Mutating a nanobody against an Agrobacterium DUF6074 family protein

Target, a DUF6074 family protein from Agrobacterium: MNSPPSECEIIVFPPSRQIGKARRLAELMIPLQIKEERKRAASYYSRQRDRFDIQMIAAGYSLERRKAELGLFEETLAIEMGRFVVKLAKQKKAEKAKQDERERVQE

Starting nanobody, numbered sequentially along the chain: EVQLVESGGGVVQPGGSLRLSCVASRIDFSTIFMAWYRQTPGNQRDWLATIFIGGGTGYADSVKGRFTVSRDNAKNTVYLQMNSLRPEDTALYYCRDMFSDYWGQGTLVTVSS

Computed backbone of the complex, before any changes:
Amino acid sequence: MNSPPSECEIIVFPPSRQIGKARRLAELMIPLQIKEERKRAASYYSRQRDRFDIQMIAAGYSLERRKAELGLFEETLAIEMGRFVVKLAKQKKAEKAKQDERERVQE
Amino acid sequence: EVQLVESGGGVVQPGGSLRLSCVASRIDFSTIFMAWYRQTPGNQRDWLATIFIGGGTGYADSVKGRFTVSRDNAKNTVYLQMNSLRPEDTALYYCRDMFSDYWGQGTLVTVSS
């Protein structure tokens, strides 16, 4: 008979500590939003949130603790999304400047 | 095309408070992530805060603890409550559907004595 599972043994990392997953999720979602595929982007977020909640329920987390963990993950995700949007805006500005110089030279 | 209208800016003394509003149209508000940015002359826009579909929020370090973002989906509106304002918070403030290229005209906040 197995000993009772510990919180660490059931869940690889609590959602609040998964910074790399937050970054990867932001990088998946932002291009979809730019392409106006908003429902797909929302679906990636909702599926990840649901997977975390299932894992935390299985680990015996209280509702209050699950909300706190998801809130911290969402805070990290918001930061990573904000950073990536600024990065893409800088890339777009640079690409536009190159295109504008091309058009000016062709005149 | 999304249309966003910011309002609530004004002049306030250091330590004061303001509440900014952002009304969005032509988008299903329940499926988007809204964010606040600000810009000073000659600088790029800085991200300040994001609010998620489910109400989760994230903040830039420079405003964490002083600014609070919230949303009212029935009114298609996002709010930015700004407390303990400092002169360096003086800027043109923008709301945005976080992932579109669309920017409104912004609302000016001036913090001076």

All structures and binding changes here are computer predictions, with nothing measured in the lab.

Trial 1 makes F33L/G56D, in CDR1 and CDR2, and scores below the starting design. It trades an aromatic ring for a smaller aliphatic group and adds a negative charge. Neither version has a reliable placement on the target, so no contacts explain the drop. The start remains the working design.

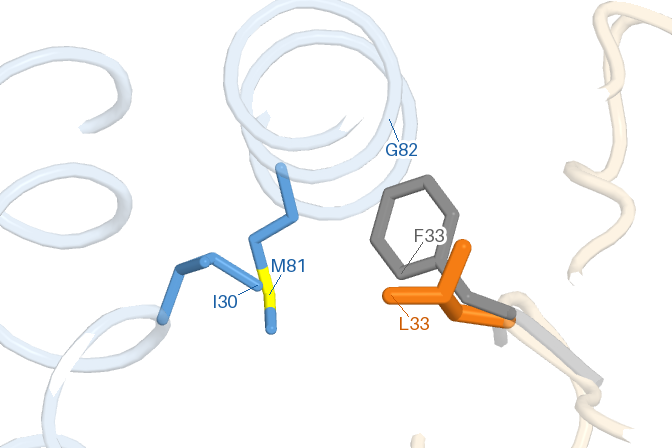
F33L near target Ile30, Met81 and Gly82, with the old binder laid onto the new pose; in close-ups the old side chain is gray, the new one orange and the target's residues blue. Throughout, dashed lines are the polar contacts of just the one model drawn; the description keeps to bonds found in a majority of the models.

Trial 2, F33K/T50F, also scores below the start. CDR1 loses a ring for a positive charge, and CDR2 loses a small hydroxyl side chain for a ring. The binding position is still uncertain, and the pair is dropped.

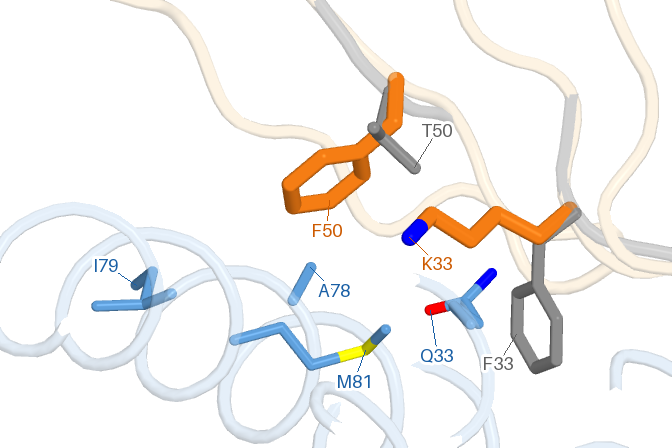
F33K/T50F near target Gln33, Ala78, Ile79 and Met81, with the old binder laid onto the new pose.

With T50Q/F99Y, trial 3 scores below the start as well. Lengthening the polar side chain at binder position 50 and adding a hydroxyl to the CDR3 ring gives no dependable complex to interpret. Neither is kept.

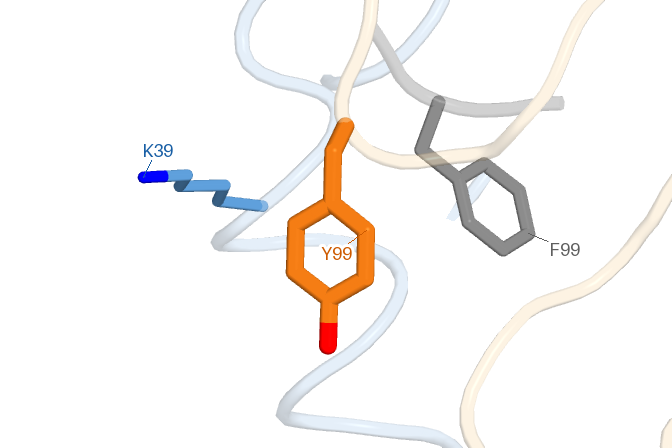
F99Y near target Lys39, with the old binder laid onto the new pose.

Trial 4 tries Y59D/D101E and scores about level with the start. A CDR2 aromatic becomes acidic and a CDR3 acid grows by one carbon, but the placement stays unresolved. The working design is unchanged.

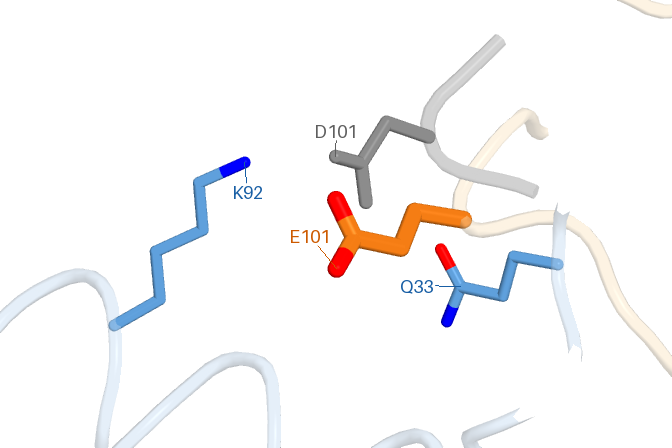
D101E with target Gln33 and Lys92.

Trial 5 makes F52L in CDR2 and scores far above the start. The nanobody now takes a defined position, with its Leu52 against target Tyr45, Glu74, Leu77 and Ala78. These helical residues offer a ring, aliphatic groups and the carbon stem of a glutamate. A branched, nonpolar leucine plausibly fits among them more easily than a broad, rigid phenylalanine. This single mutation accounts for the gain, and the variant becomes the working design.

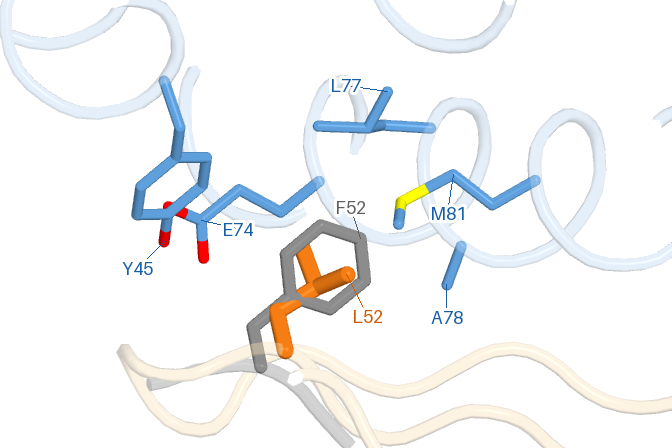
F52L with target Tyr45, Glu74, Leu77, Ala78 and Met81.

In trial 6, G56S/G58M scores far below the working design. Both CDR2 glycines lie at the surface of a target helix: Gly56 grazes target Glu74, and Gly58 grazes target Glu75, Ala78 and Ile79. With side chains added, the complex is no longer reliably predicted. The long methionine may crowd the helix, though the pair does not separate the two effects. Both glycines stay.

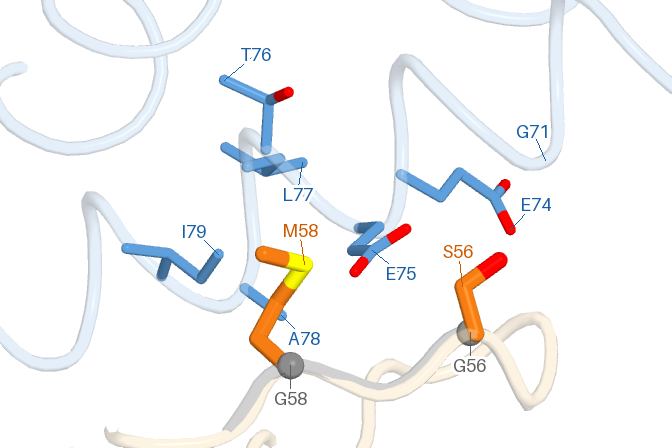
G56S/G58M laid onto the earlier pose, beside the target stretch from Glu74 to Ile79.

Trial 7, T50S/G58R, scores far below the working design too. Binder Thr50 rests against target Ala78 and hydrogen bonds to its backbone. Serine retains the hydroxyl but lacks the methyl group, while arginine puts a long, charged chain where there was only a hydrogen. Although target Glu75 is a possible partner for that charge, the defined placement disappears. Lack of room at binder position 58 would explain this trial and the previous one. The pair is discarded.

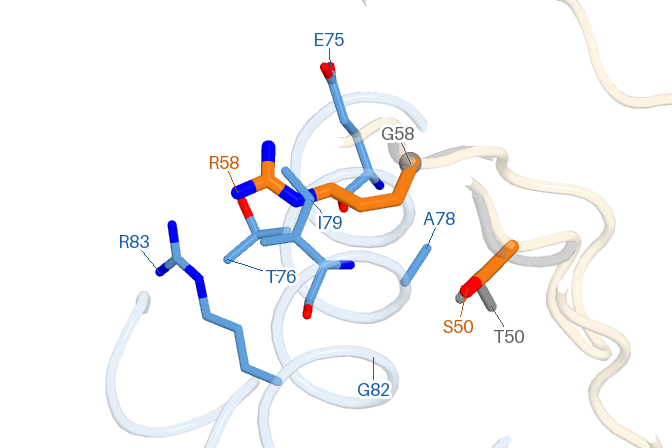
T50S/G58R laid onto the earlier pose, near target Glu75, Ala78, Ile79 and Gly82.

L52Y, in trial 8, scores far below the working design. The leucine's fit against target Tyr45, Glu74, Leu77 and Ala78 gives way to an uncertain binding position. Tyrosine restores a ring and adds a hydroxyl that is costly to bury without a partner. Alongside the starting phenylalanine, this suggests that the site prefers a compact aliphatic group. Binder Leu52 stays.

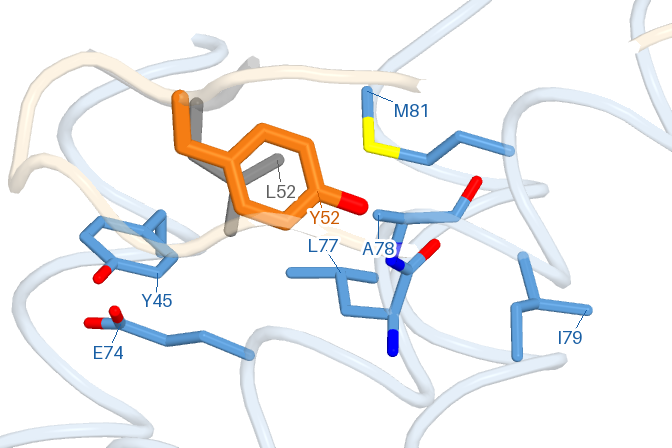
L52Y with target Tyr45, Glu74, Leu77, Ala78 and Met81.

Trial 9 makes I32K in CDR1 and scores below the working design. Neither the isoleucine nor the lysine touches the target consistently, but binder Ile27 and Thr31 both lose contact with target Arg38. The effect therefore looks indirect: lysine may reshape the loop, or its positive charge may be unwelcome near the arginine. It is not kept.

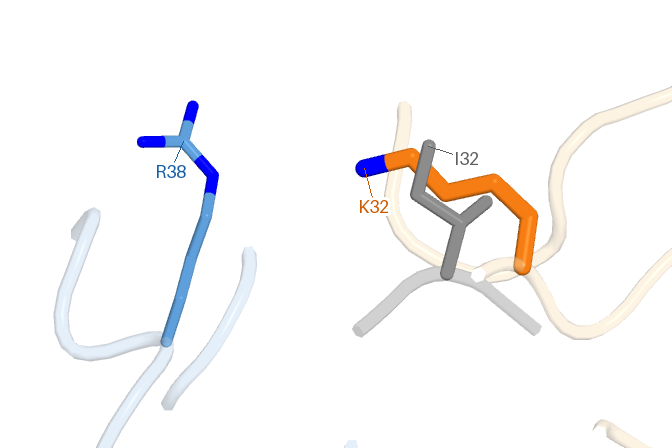
I32K with target Arg38.

For trial 10 the mutations are I32A/F99L, and the result scores above the working design. Binder Ala32 brushes target Arg38, where isoleucine had no lasting contact. In CDR3, Phe99 lay against target Met29, Ile30, Gln33 and Met81; Leu99 keeps Met29 and shifts to Arg38 and Ala41. Binder Thr31 also gains hydrogen bonds to target Arg38, including one through the backbone, and a contact with target Ala42. Smaller side chains may let the two loops settle closer around the arginine, though neither mutation can be credited alone. Both enter the working design.

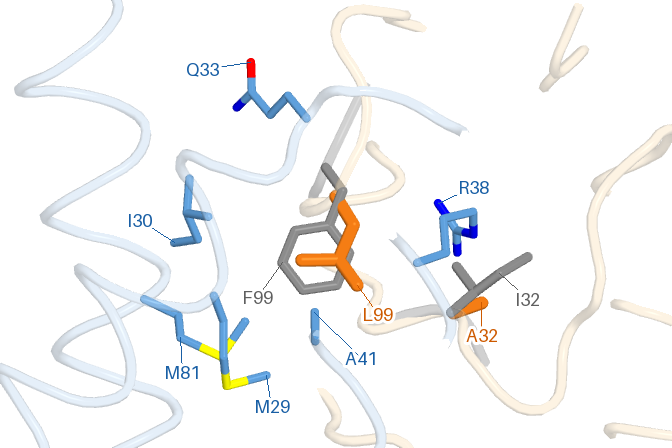
I32A/F99L with target Met29, Ile30, Gln33, Arg38, Ala41 and Met81.

Trial 11 combines L52F/G54N and scores far below the working design. Binder Phe52 touches the same target residues as the leucine. Binder Asn54 lies against target Tyr45, which glycine only skimmed, and hydrogen bonds to it and to Glu74. Elsewhere, binder Trp47 reaches target Ala78 and Met98 gains a backbone hydrogen bond to target Gln33. However, binder Thr50 loses its bond to the target Ala78 backbone, and Thr31 leaves target Ala42. The added bulk may displace CDR2, consistent with the earlier aromatics at position 52. New hydrogen bonds evidently do not guarantee a better prediction, and both mutations are dropped.

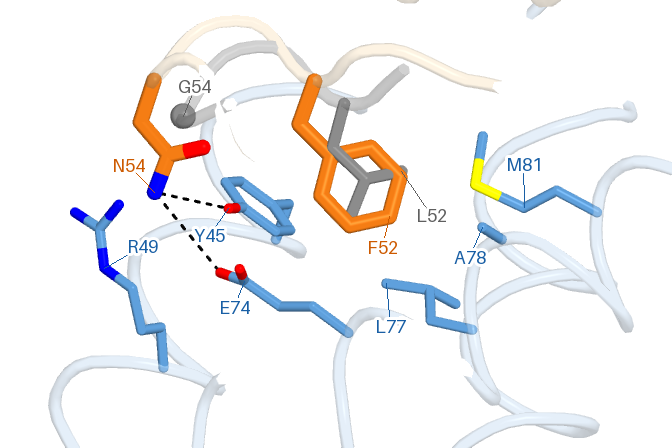
L52F/G54N with target Tyr45, Arg49, Glu74, Leu77 and Ala78.

Trial 12, F33M/L99E, scores far below the working design. Binder Phe33 spans target Met29, Ala42, Tyr45 and Met81, and methionine keeps all but Ala42. Binder Glu99 forms a salt bridge with target Arg38 and touches Gln33, giving up the leucine's contacts with Met29 and Ala41. Binder Met98 gains target Ile30, but Thr31 loses its hydrogen bonds to target Arg38 and its contact with Ala42. The glutamate may draw the arginine away from CDR1, or the flexible methionine may fill the hydrophobic patch less well than a ring. Neither is carried forward.

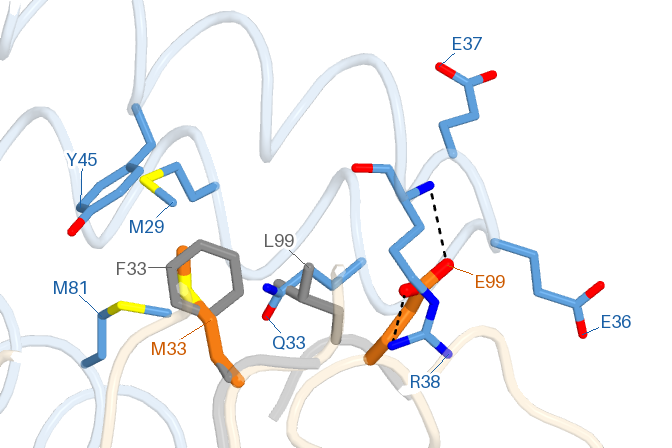
F33M/L99E with target Met29, Gln33, Arg38, Tyr45 and Met81.

Trial 13 makes D97A in CDR3 and scores below the working design. Binder Asp97 forms a salt bridge with target Arg38, whereas alanine makes no lasting contact. Binder Thr31 also loses its hydrogen bonds to that arginine, and Phe33 trades target Ala42 for Gln33. The aspartate probably both offsets the arginine's charge and holds it within reach of CDR1, so it stays.

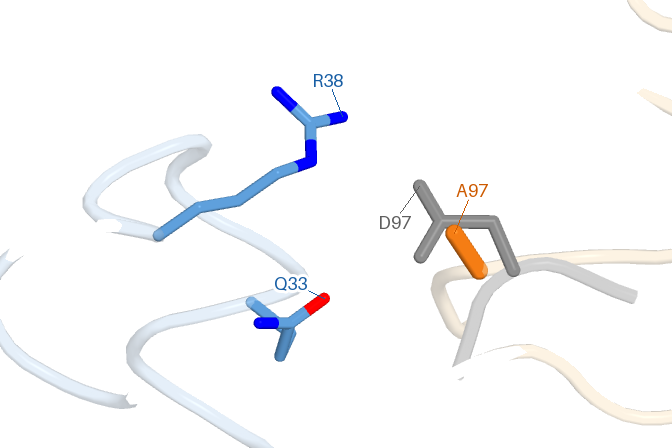
D97A with target Gln33 and Arg38.

With I27T/L99K, trial 14 scores below the working design. Shortening binder Ile27 to threonine removes its contact with target Arg38. Binder Lys99 leaves target Met29 and Ala41 and lies against Gln33 and Arg38, placing like charges together, and binder Arg26 also comes near that arginine. Binder Thr31 loses its backbone hydrogen bond to it, while Phe33 slips from target Ala42 and Tyr45 toward Gln33. Less nonpolar cover and more positive charge around target Arg38 could explain the decline. The pair is set aside.

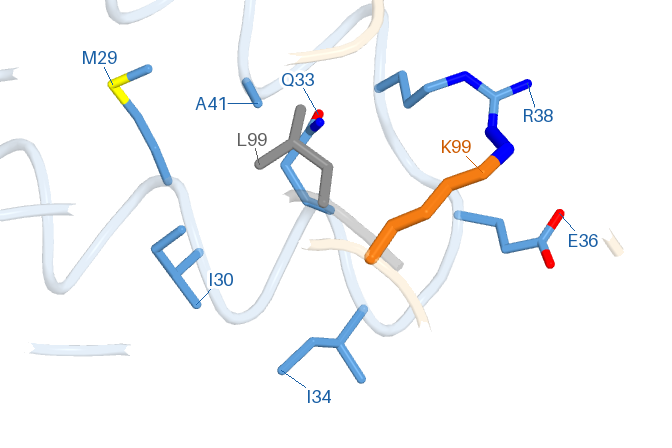
L99K with target Met29, Gln33, Glu36, Arg38 and Ala41.

Trial 15 pairs G56S/L99K and scores above the working design. Binder Ser56 rests against target Glu74 and hydrogen bonds to it, where glycine made only a glancing contact. Binder Lys99 again gives up target Met29 and Ala41, but now runs along Gln33, Ile34, Glu36 and Arg38 and forms a salt bridge with Glu36, in a target loop. Binder Met98 gains target Ile30. These additions seem to outweigh the lysine's closeness to target Arg38 and the loss of binder Thr31's hydrogen bonds to it. Each mutation has already appeared in a lower-scoring pair, so their companions matter and neither earns sole credit. Both join the working design.

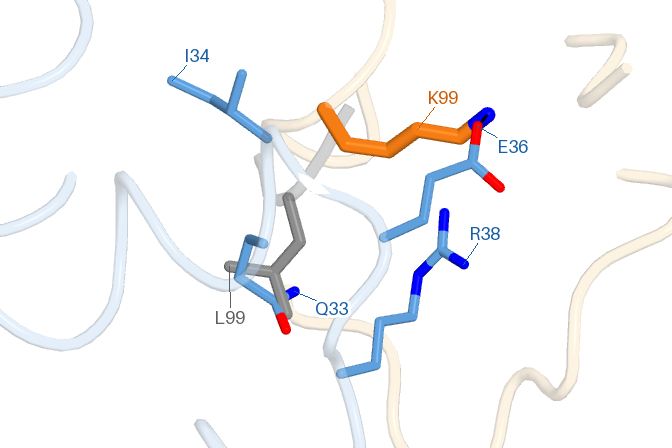
L99K with target Gln33, Ile34, Glu36 and Arg38, the old binder laid onto the new pose.

In trial 16, S56T/G58L scores far below the working design. Threonine keeps the hydroxyl that binder Ser56 offers target Glu74 but adds a branch, and leucine brings bulk to where binder Gly58 skims target Glu75, Ala78 and Ile79. No reliable complex remains. A nonpolar group might seem suited to Ala78 and Ile79, but the likelier reading is again that there is no space. Both mutations are discarded.

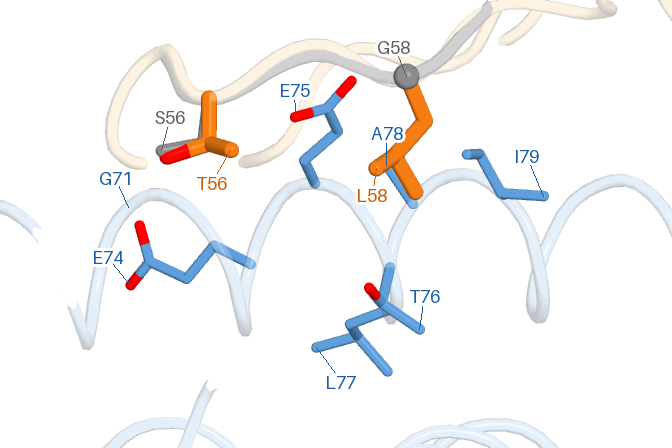
S56T/G58L laid onto the earlier pose, beside the target stretch from Glu74 to Ile79.

Trial 17, G54P/G58Y, scores far below the working design. The two binder glycines lightly touch target Tyr45 and the helix around Ala78, respectively, and replacing them leaves the placement uncertain. Proline restricts the CDR2 backbone and tyrosine adds a large ring, so either could disrupt the close approach. The working design keeps both glycines.

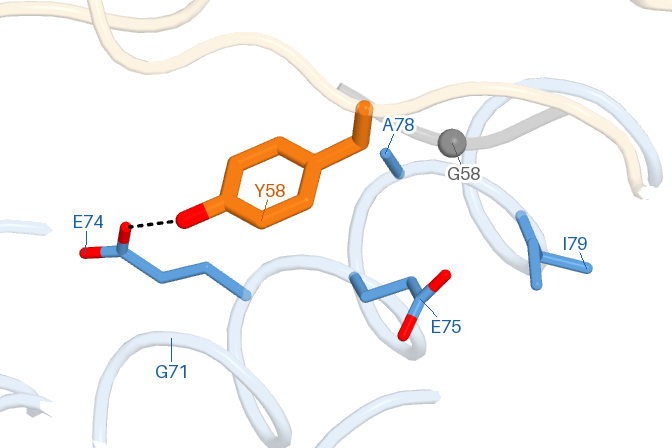
G58Y with target Gly71, Glu74, Glu75, Ala78 and Ile79.

Trial 18 makes T31G/D101G and scores far below the working design. It strips away the side chains behind binder Thr31's contact with target Arg38 and binder Asp101's salt bridge with target Lys92, and the defined binding position is lost. The glycines may also loosen CDR1 and CDR3. The individual costs cannot be separated, and neither mutation is kept.

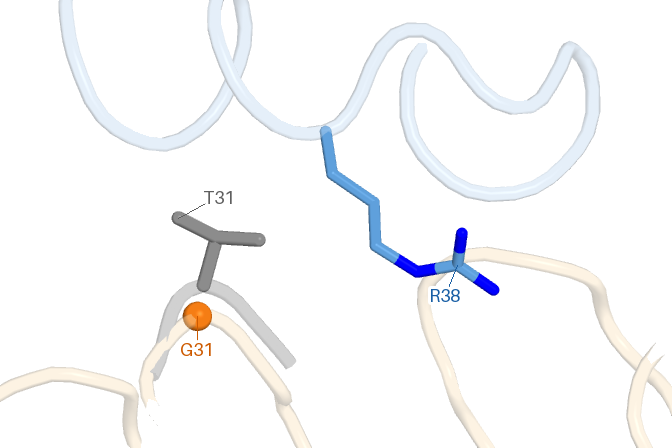
T31G laid onto the earlier pose, with target Arg38.

The best design overall comes from trial 15 and carries I32A/F52L/G56S/F99K relative to the start. It scores far above the start, and its interface is predicted with confidence.

Final nanobody: EVQLVESGGGVVQPGGSLRLSCVASRIDFSTAFMAWYRQTPGNQRDWLATILIGGSTGYADSVKGRFTVSRDNAKNTVYLQMNSLRPEDTALYYCRDMKSDYWGQGTLVTVSS

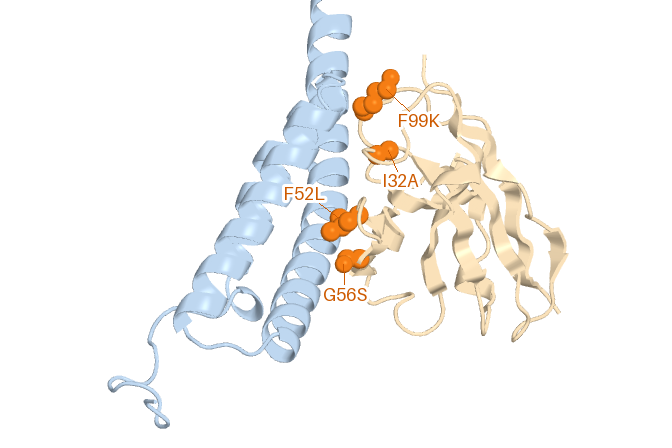
The whole final complex, with the target pale blue, the binder pale orange and the side chains that differ from the start as orange spheres.

The predictions favor a compact CDR2 lying close against the target's helices. The clearest preference is for leucine at binder position 52, facing target Tyr45, Glu74 and Ala78. Around it, binder Ile53 covers target Ala42 and Tyr45, while the small hydroxyl side chains of Thr50 and Ser56 bond to the target Ala78 backbone and Glu74. Glycine appears best at binder positions 54 and 58, although their replacements were all tried in pairs.

Around target Arg38, the predictions favor an acid at binder position 97, with Ile27 and Thr31 providing contact and a small residue at 32. Binder Phe33 covers target Met29, Tyr45 and Met81, and Met98 meets target Ile30 and Val85. Position 99 depends on context: leucine features in one improvement, and lysine in another where it reaches target Glu36. Binder Asp101 pairs with target Lys92. The framework contributes modelled contacts that no mutation tested, with binder Tyr37 on target Val85 and Val86, Trp47 on Ile79 and Gly82, Gln44 on Lys90, and Lys64 paired with Glu75.

For predicted binding, the things to avoid are aromatics at binder position 52, bulky side chains at 58, lysine at 32 and removal of the acid at 97. An added hydrogen bond or salt bridge is also no assurance of a gain when the existing fit around target Ala78 or Arg38 is disturbed.